The target was a nuclear transport factor 2 family protein from Microbacterium.

Target sequence: MDEISRAANSAIEQLELELIVRDFITVLNEGSTRELHAFLADDIRYQPSAERTICGRSAVVSMIEDIKHTFEEWRTSMVSVAVTGDVVLAEQSLVLRLPGCRPHLVMGFASFRLESSRIAAWHQIHA

Starting minibinder sequence: SKREENIKIVEDTVDELYEIQKAEGDPDSPEAKQAFMKAHALAVKEFLEKGFSEEEILYGIIF

All structures and binding outcomes here were predicted by computer, not measured in an experiment.

## Mutant 1: I61R

When the binder took on I61R, its predicted engagement with the target was impaired. The change put a long, charged side chain in place of a compact hydrophobic one in helix 3. Neither this mutant nor the starting design could be placed reliably on the target, so no contacts explained the loss. The start remained the current lead.

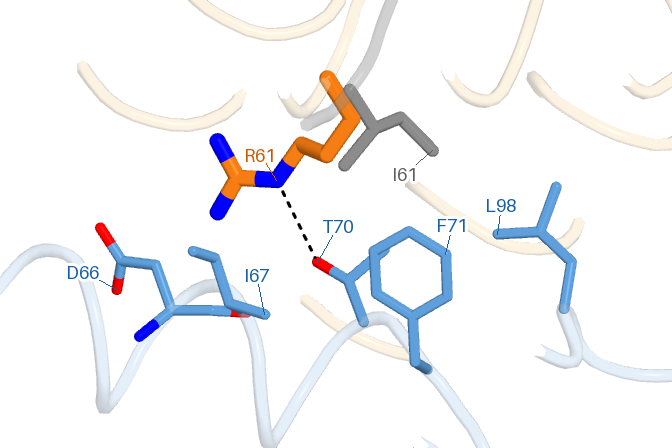
I61R, with the old side chain in gray, the new one in orange, and target residues including D66, T70 and F71 in blue. Here and below, any dashes link polar atoms that lie close in one sampled model; some don't hold up in repeat predictions, and the text doesn't count them.

## Mutant 2: E54R

In the E54R mutant, predicted recognition of the target was poorer than in the current lead. This reversed a charge in helix 3 and lengthened the side chain, but the binder's position was too uncertain to say what the arginine faced.

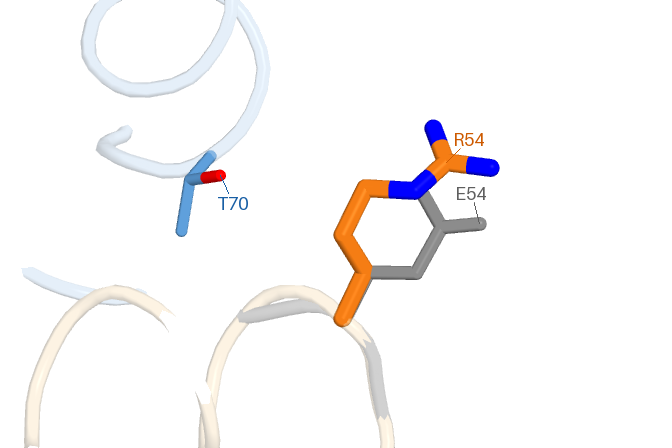
E54R near target T70, with the old binder overlaid on the new pose.

## Mutant 3: E54L

The E54L mutant's modelled binding underperformed that of the current lead. Leucine removed the charge at the same helix 3 site and offered a hydrophobic surface instead. No dependable binding arrangement emerged.

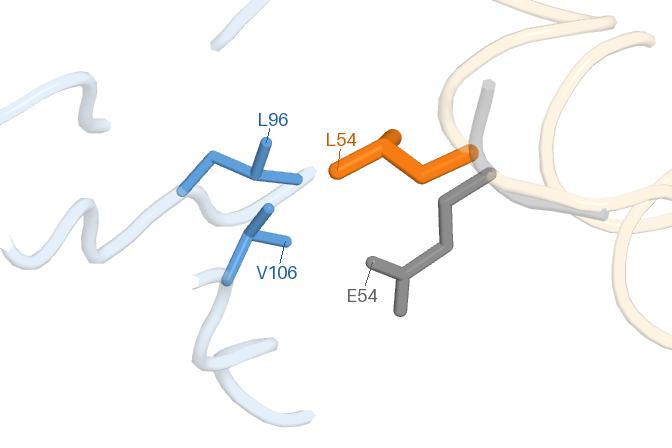
E54L near target L96 and V106, with the old binder overlaid on the new pose.

## Mutant 4: L58F

Engineered into the current lead, L58F loosened predicted binding. Phenylalanine kept this helix 3 position hydrophobic but made it bulkier and flatter. The ring may have been harder to accommodate, though the structure was too uncertain to show that.

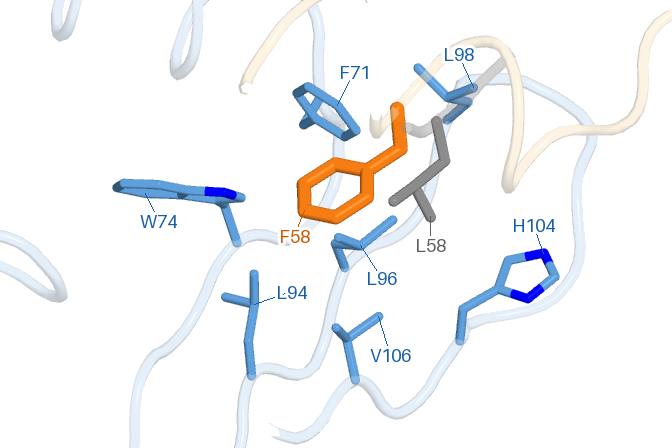
L58F among target residues including F71, L96, L98 and H104.

## Mutant 5: E54N

E54N weakened computed binding to the target. Asparagine kept the site polar while shortening it and removing its charge. It is also generally less suited to helices than glutamate, but without a settled interface the cause remained open.

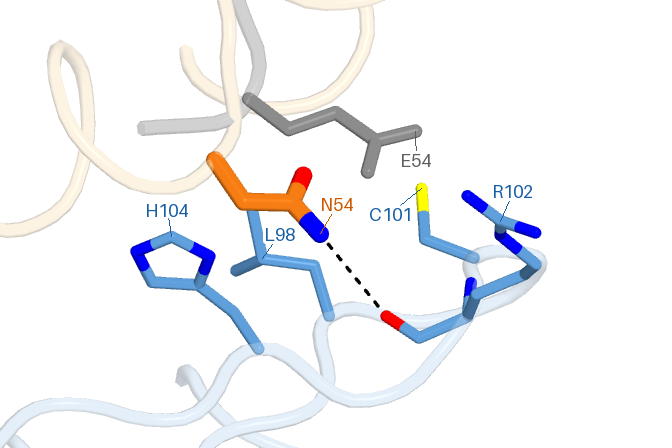
E54N beside target L98, C101, R102 and H104.

## Mutant 6: E55N

With E55N, the binder was expected to engage the target less well. This was the same swap of acid for amide, one step further along helix 3, and again there were no trustworthy contacts to compare.

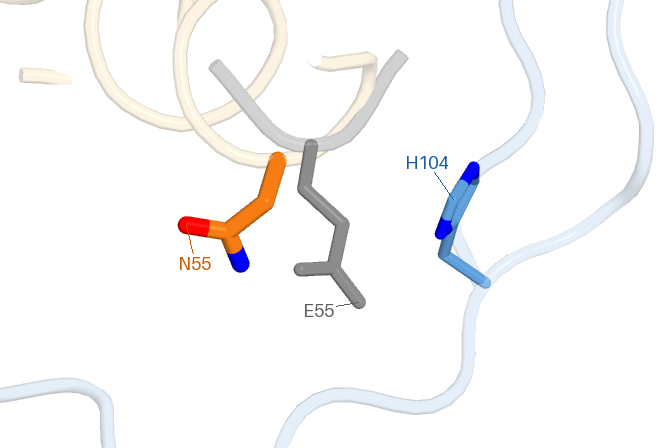
E55N beside target H104.

## Mutant 7: F36W+E54I+I57W

In the F36W+E54I+I57W mutant, modelled recognition fell below that of the current lead. Large tryptophans entered helices 2 and 3, and isoleucine replaced an acid in helix 3. The added hydrophobic bulk did not settle the binder on the target, and no single change could be blamed.

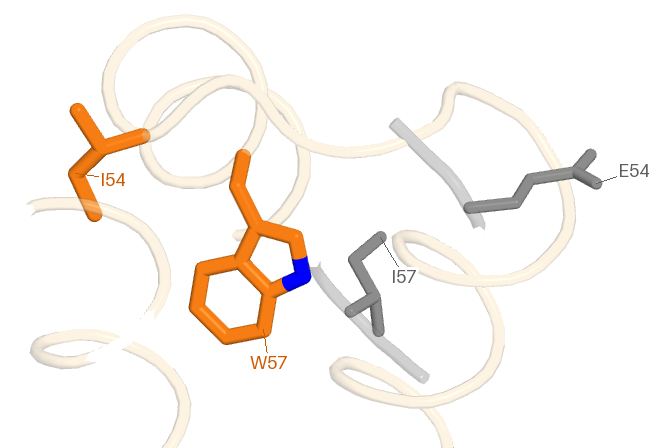
E54I and I57W, with the old binder overlaid on the new pose and no target residue close enough to draw.

## Mutant 8: E54F

The E54F mutant trailed the current lead in predicted binding. An aromatic ring at this helix 3 site, like the aliphatic leucine before it, was a poor substitute for glutamate and left the binder's placement unresolved.

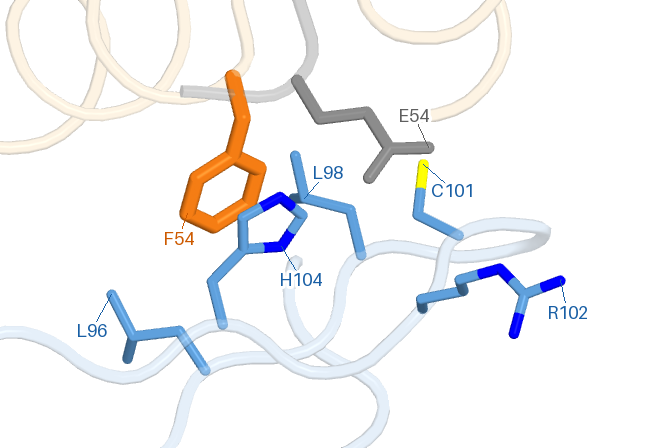
E54F with target L96, L98, C101, R102 and H104.

## Mutant 9: D28L+L48K+E55I

Built into the current lead, D28L+L48K+E55I loosened computed binding. Acids in a loop and in helix 3 became hydrophobic, while a leucine in helix 2 became charged. Their effects could not be separated, and the complex remained poorly defined.

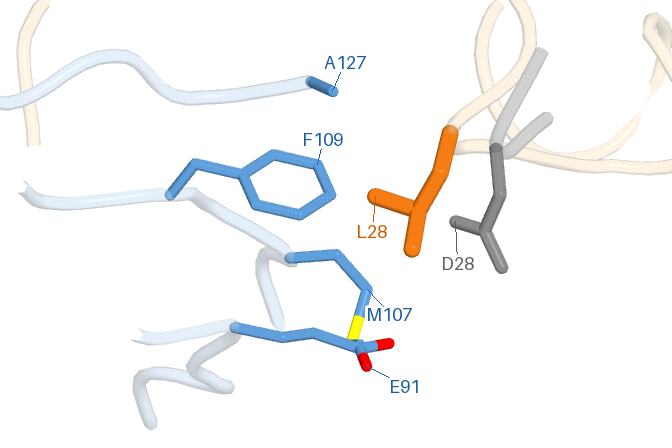
D28L near target E91, M107, F109 and A127, with the old binder overlaid on the new pose.

## Mutant 10: E54Y

E54Y weakened predicted binding, again without a reliable interface. Basic, aliphatic, neutral polar and aromatic replacements had now all lost to glutamate at this helix 3 position. That suggested something particular to glutamate mattered, perhaps its negative charge.

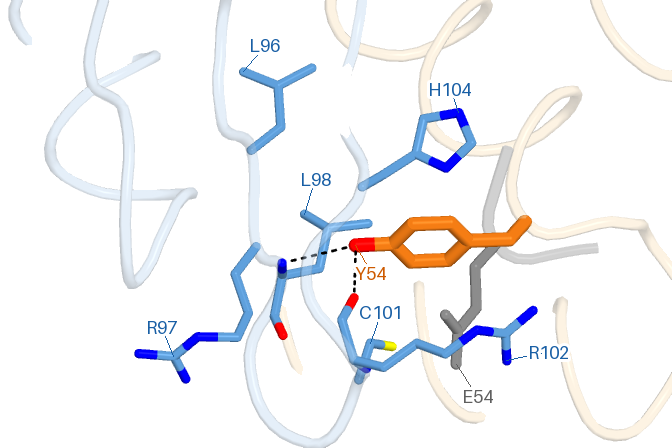
E54Y with target residues including L98, C101, R102 and H104.

## Mutant 11: D15K

When the binder took on D15K, its modelled engagement suffered. The change turned a short acid in helix 1 into a long, positively charged side chain. Neither version docked convincingly enough to tie the loss to a contact.

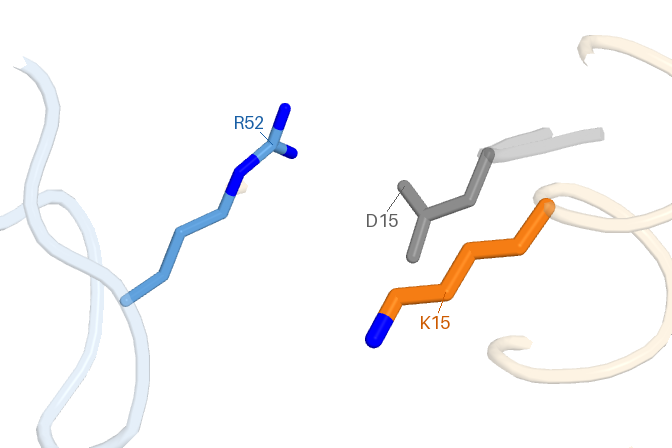
D15K beside target R52.

## Mutant 12: D15Y+Y59R+I62H

In the D15Y+Y59R+I62H mutant, computed recognition was poorer than in the current lead. Helix 1 traded an acid for an aromatic ring, while helix 3 became more polar at both changed sites. The binding geometry stayed uncertain and offered no explanation.

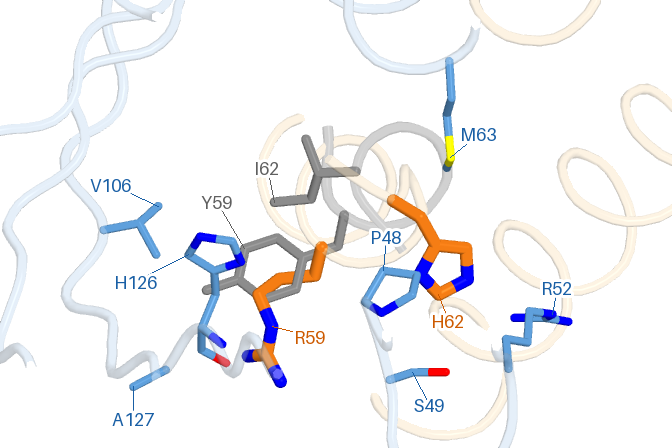
I62H and Y59R with target residues including S49, R52, V106 and H126.

## Mutant 13: H40L

The H40L mutant's predicted binding roughly paralleled that of the current lead. Helix 2 tolerated a hydrophobic side chain in place of the polar histidine ring, but the binder still had no clear seat on the target. The change was not kept, and the starting design remained the lead.

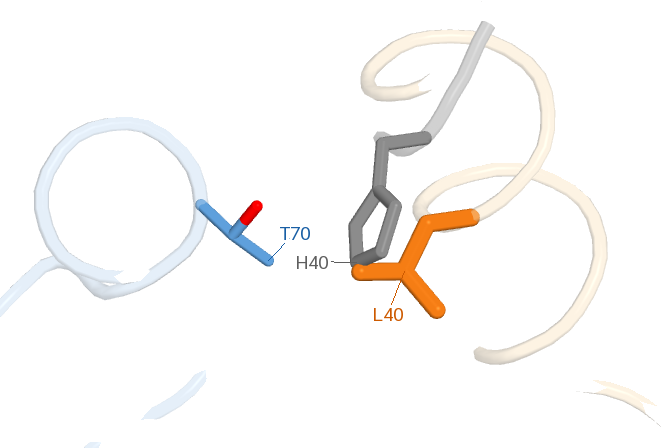
H40L beside target T70.

## Mutant 14: M37Y

Engineered into the current lead, M37Y greatly tightened predicted binding. Where the methionine version had no reliable placement, this one had a defined interface. From helix 2, binder Y37 formed a hydrogen bond to target D66 and rested against both D66 and H69 on a target helix.

Tyrosine plausibly suited this polar patch because it pairs a rigid, flat ring with a hydroxyl that can donate a hydrogen bond to aspartate. Flexible methionine offers neither. As the only change, M37Y earned the credit, and this mutant became the current lead.

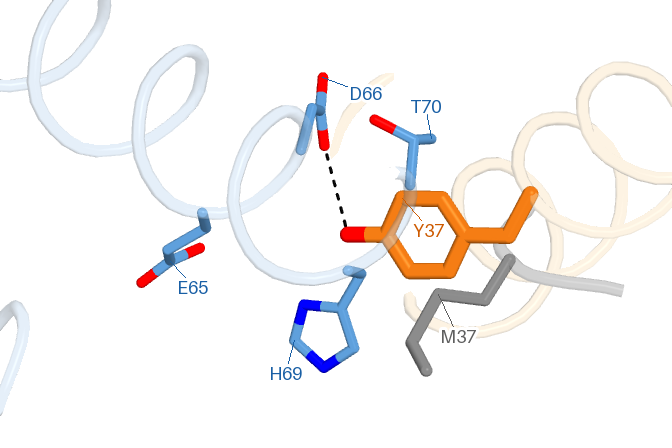
M37Y with target E65, D66, H69 and T70.

## Mutant 15: E11H+I62H+F63S

E11H+I62H+F63S sharply weakened modelled binding, and the binder lost its defined placement. In the lead, binder I62 in helix 3 lay against target L96 and H126 and made a backbone hydrogen bond to H126. The binder's terminal F63 also leaned on H126 and made a backbone hydrogen bond to target S49.

Binder E11, in helix 1, had sat near the similarly charged target E51, so removing its charge might have eased repulsion. Any such benefit was outweighed. Putting a polar histidine into the hydrophobic contact at position 62 was a plausible cause, but no mutant tested it alone. None of the changes was kept.

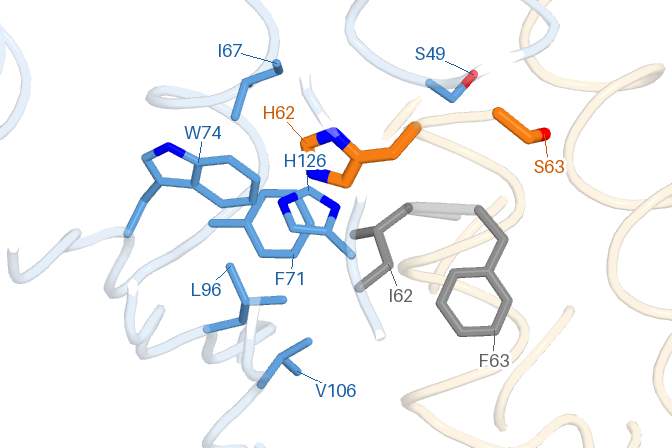
I62H and F63S with target residues including S49, F71, L96 and H126.

## Mutant 16: I57T

With I57T, the binder's predicted engagement was severely impaired. In helix 3, I57 had only grazed target L98, and the smaller, more polar threonine actually made fuller contact with it. Elsewhere, binder Y18 gained a hydrogen bond to target D66, while binder V44 and Y59 settled against target L98 and V106, respectively.

In exchange, binder Y18 lost its packing with target M63, binder F36 left target T70, and binder E54 lost a hydrogen bond to the backbone of target R102. This mixed picture did not explain so large a drop. Isoleucine may have supported the binder's own fold in a way threonine could not. The lead kept I57.

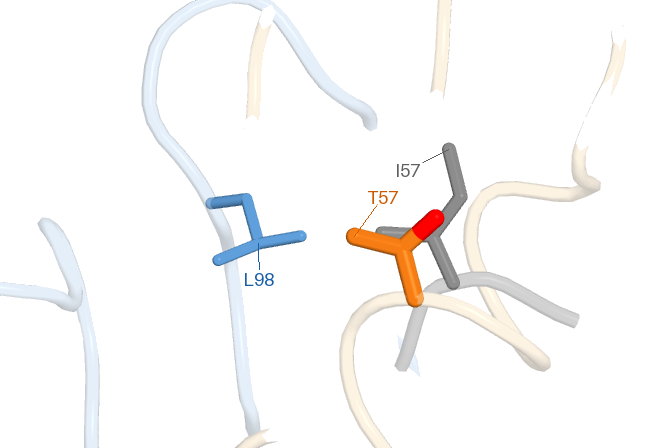
I57T beside target L98.

## Mutant 17: F63Q

In the F63Q mutant, predicted recognition improved over the current lead. The binder's last residue gave up its packing against target H126 and its backbone hydrogen bond to target S49, and the glutamine only brushed target S49 and R52.

The gains lay elsewhere. Binder Y37 now reached target T70, and binder Y59 met target V106 and formed a hydrogen bond to the backbone of target A127. Binder Y18 and F36 lost their respective contacts with target M63 and T70. A flexible, polar end may have suited the polar target loop while letting helix 3 settle more favorably. F63Q joined M37Y in the lead.

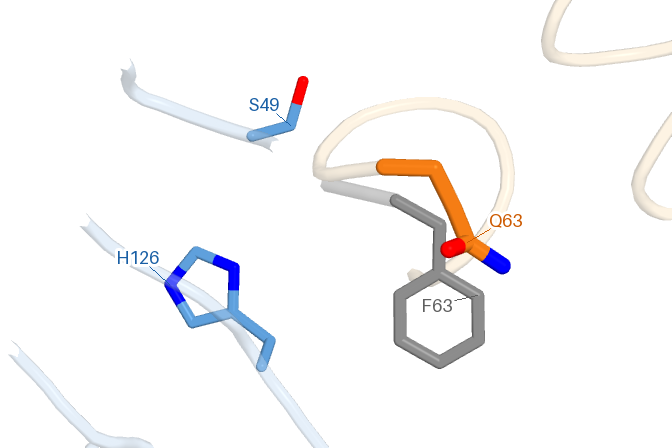
F63Q with target S49 and H126.

## Mutant 18: E11R+Q21R+L58I

The E11R+Q21R+L58I mutant outperformed the current lead in computed binding. In helix 1, Q21 had scarcely reached target D66, whereas the longer, positive R21 formed a salt bridge with it. Binder R11 exchanged one like-charge neighbor, target E51, for another, target R52, although it also packed against that arginine. In helix 3, I58 kept leucine's target partners: F71, L96, L98 and H104.

Binder Y18 gained both a hydrogen bond and packing with target D66, and binder I57 closed in on target L98. Meanwhile, binder D15 lost its salt bridge to target R52, and binder K33 lost its hydrogen bonding to target S62. The fuller engagement of D66 was an appealing explanation, but no change was isolated. All three were carried forward.

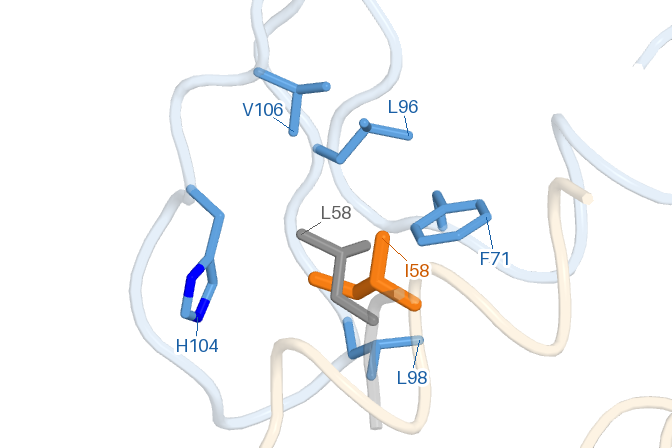
L58I among target F71, L96, L98, H104 and V106.

## Mutant 19: Y18W+R21K+A41G

Introduced into the current lead, Y18W+R21K+A41G greatly loosened predicted binding. In helix 1, W18 kept a hydrogen bond to target D66 but shifted its packing from D66 to target M63. K21 retained the positive charge yet lost the salt bridge, making only glancing contact with target S62 and D66. Binder I61 also slipped away from target T70.

Position 41 in helix 2 had no consistent target contact as either alanine or glycine, though glycine can destabilize a helix. A poorer fit around D66, a floppier binder or both could have been responsible. The changes were not kept.

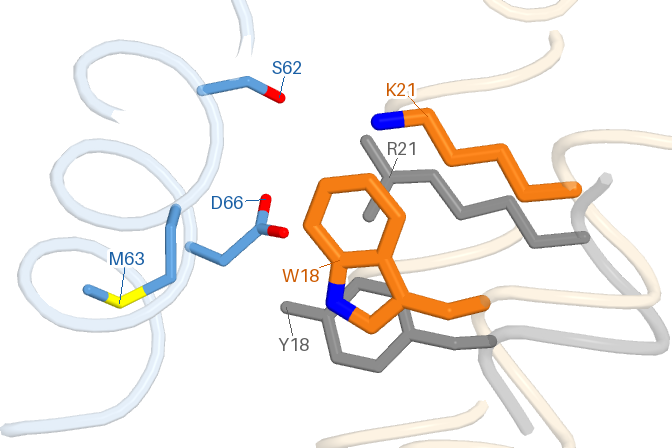
Y18W and R21K with target S62, M63 and D66.

## The final design and what the target favored

The best design was mutant 18, which carried E11R+Q21R+M37Y+L58I+F63Q relative to the start. Its predicted binding was far better than the starting design's, and its interface was modelled with confidence.

Final sequence: SKREENIKIVRDTVDELYEIRKAEGDPDSPEAKQAFYKAHALAVKEFLEKGFSEEEIIYGIIQ

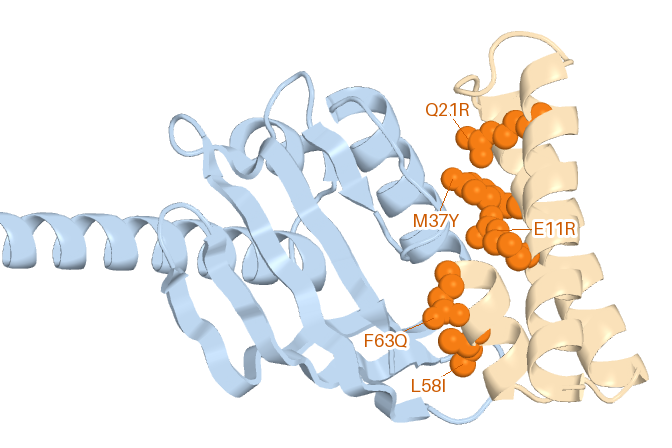
The whole final complex, with the target in pale blue, the binder in pale orange, and side chains that differ from the start as orange spheres.

Along the target helix around D66, the predictions favored side chains that combined reach with polar bonding. The clearest case was tyrosine at binder position 37, which hydrogen-bonded to D66 and lay against H69. Binder Y18 and R21 converged on the same aspartate, though the evidence for them came from combined changes. Around this center, binder D28 hydrogen-bonded to target S62, binder K33 formed a salt bridge with target E65, and binder H40 rested on target T70.

For the hydrophobic patch formed by target F71, L96 and L98, the favored design supplied isoleucines at binder positions 57, 58, 61 and 62. At its edges, binder E54 hydrogen-bonded to target H104, and binder Y59 lay across target V106, H126 and A127. At binder position 63, beside target S49 and R52, glutamine was preferred to phenylalanine.

The predictions argued against threonine at binder position 57 and, on the evidence of poorly defined complexes, against arginine at 61, phenylalanine at 58, lysine at 15, asparagine at 55 and every replacement tried for E54. Combinations that put histidine at 62, or broke the position 21 salt bridge, also fared badly. Overall, they favored a binder that surrounded target D66 with hydrogen-bond donors and a positive charge while keeping aliphatic side chains on the neighboring hydrophobic patch.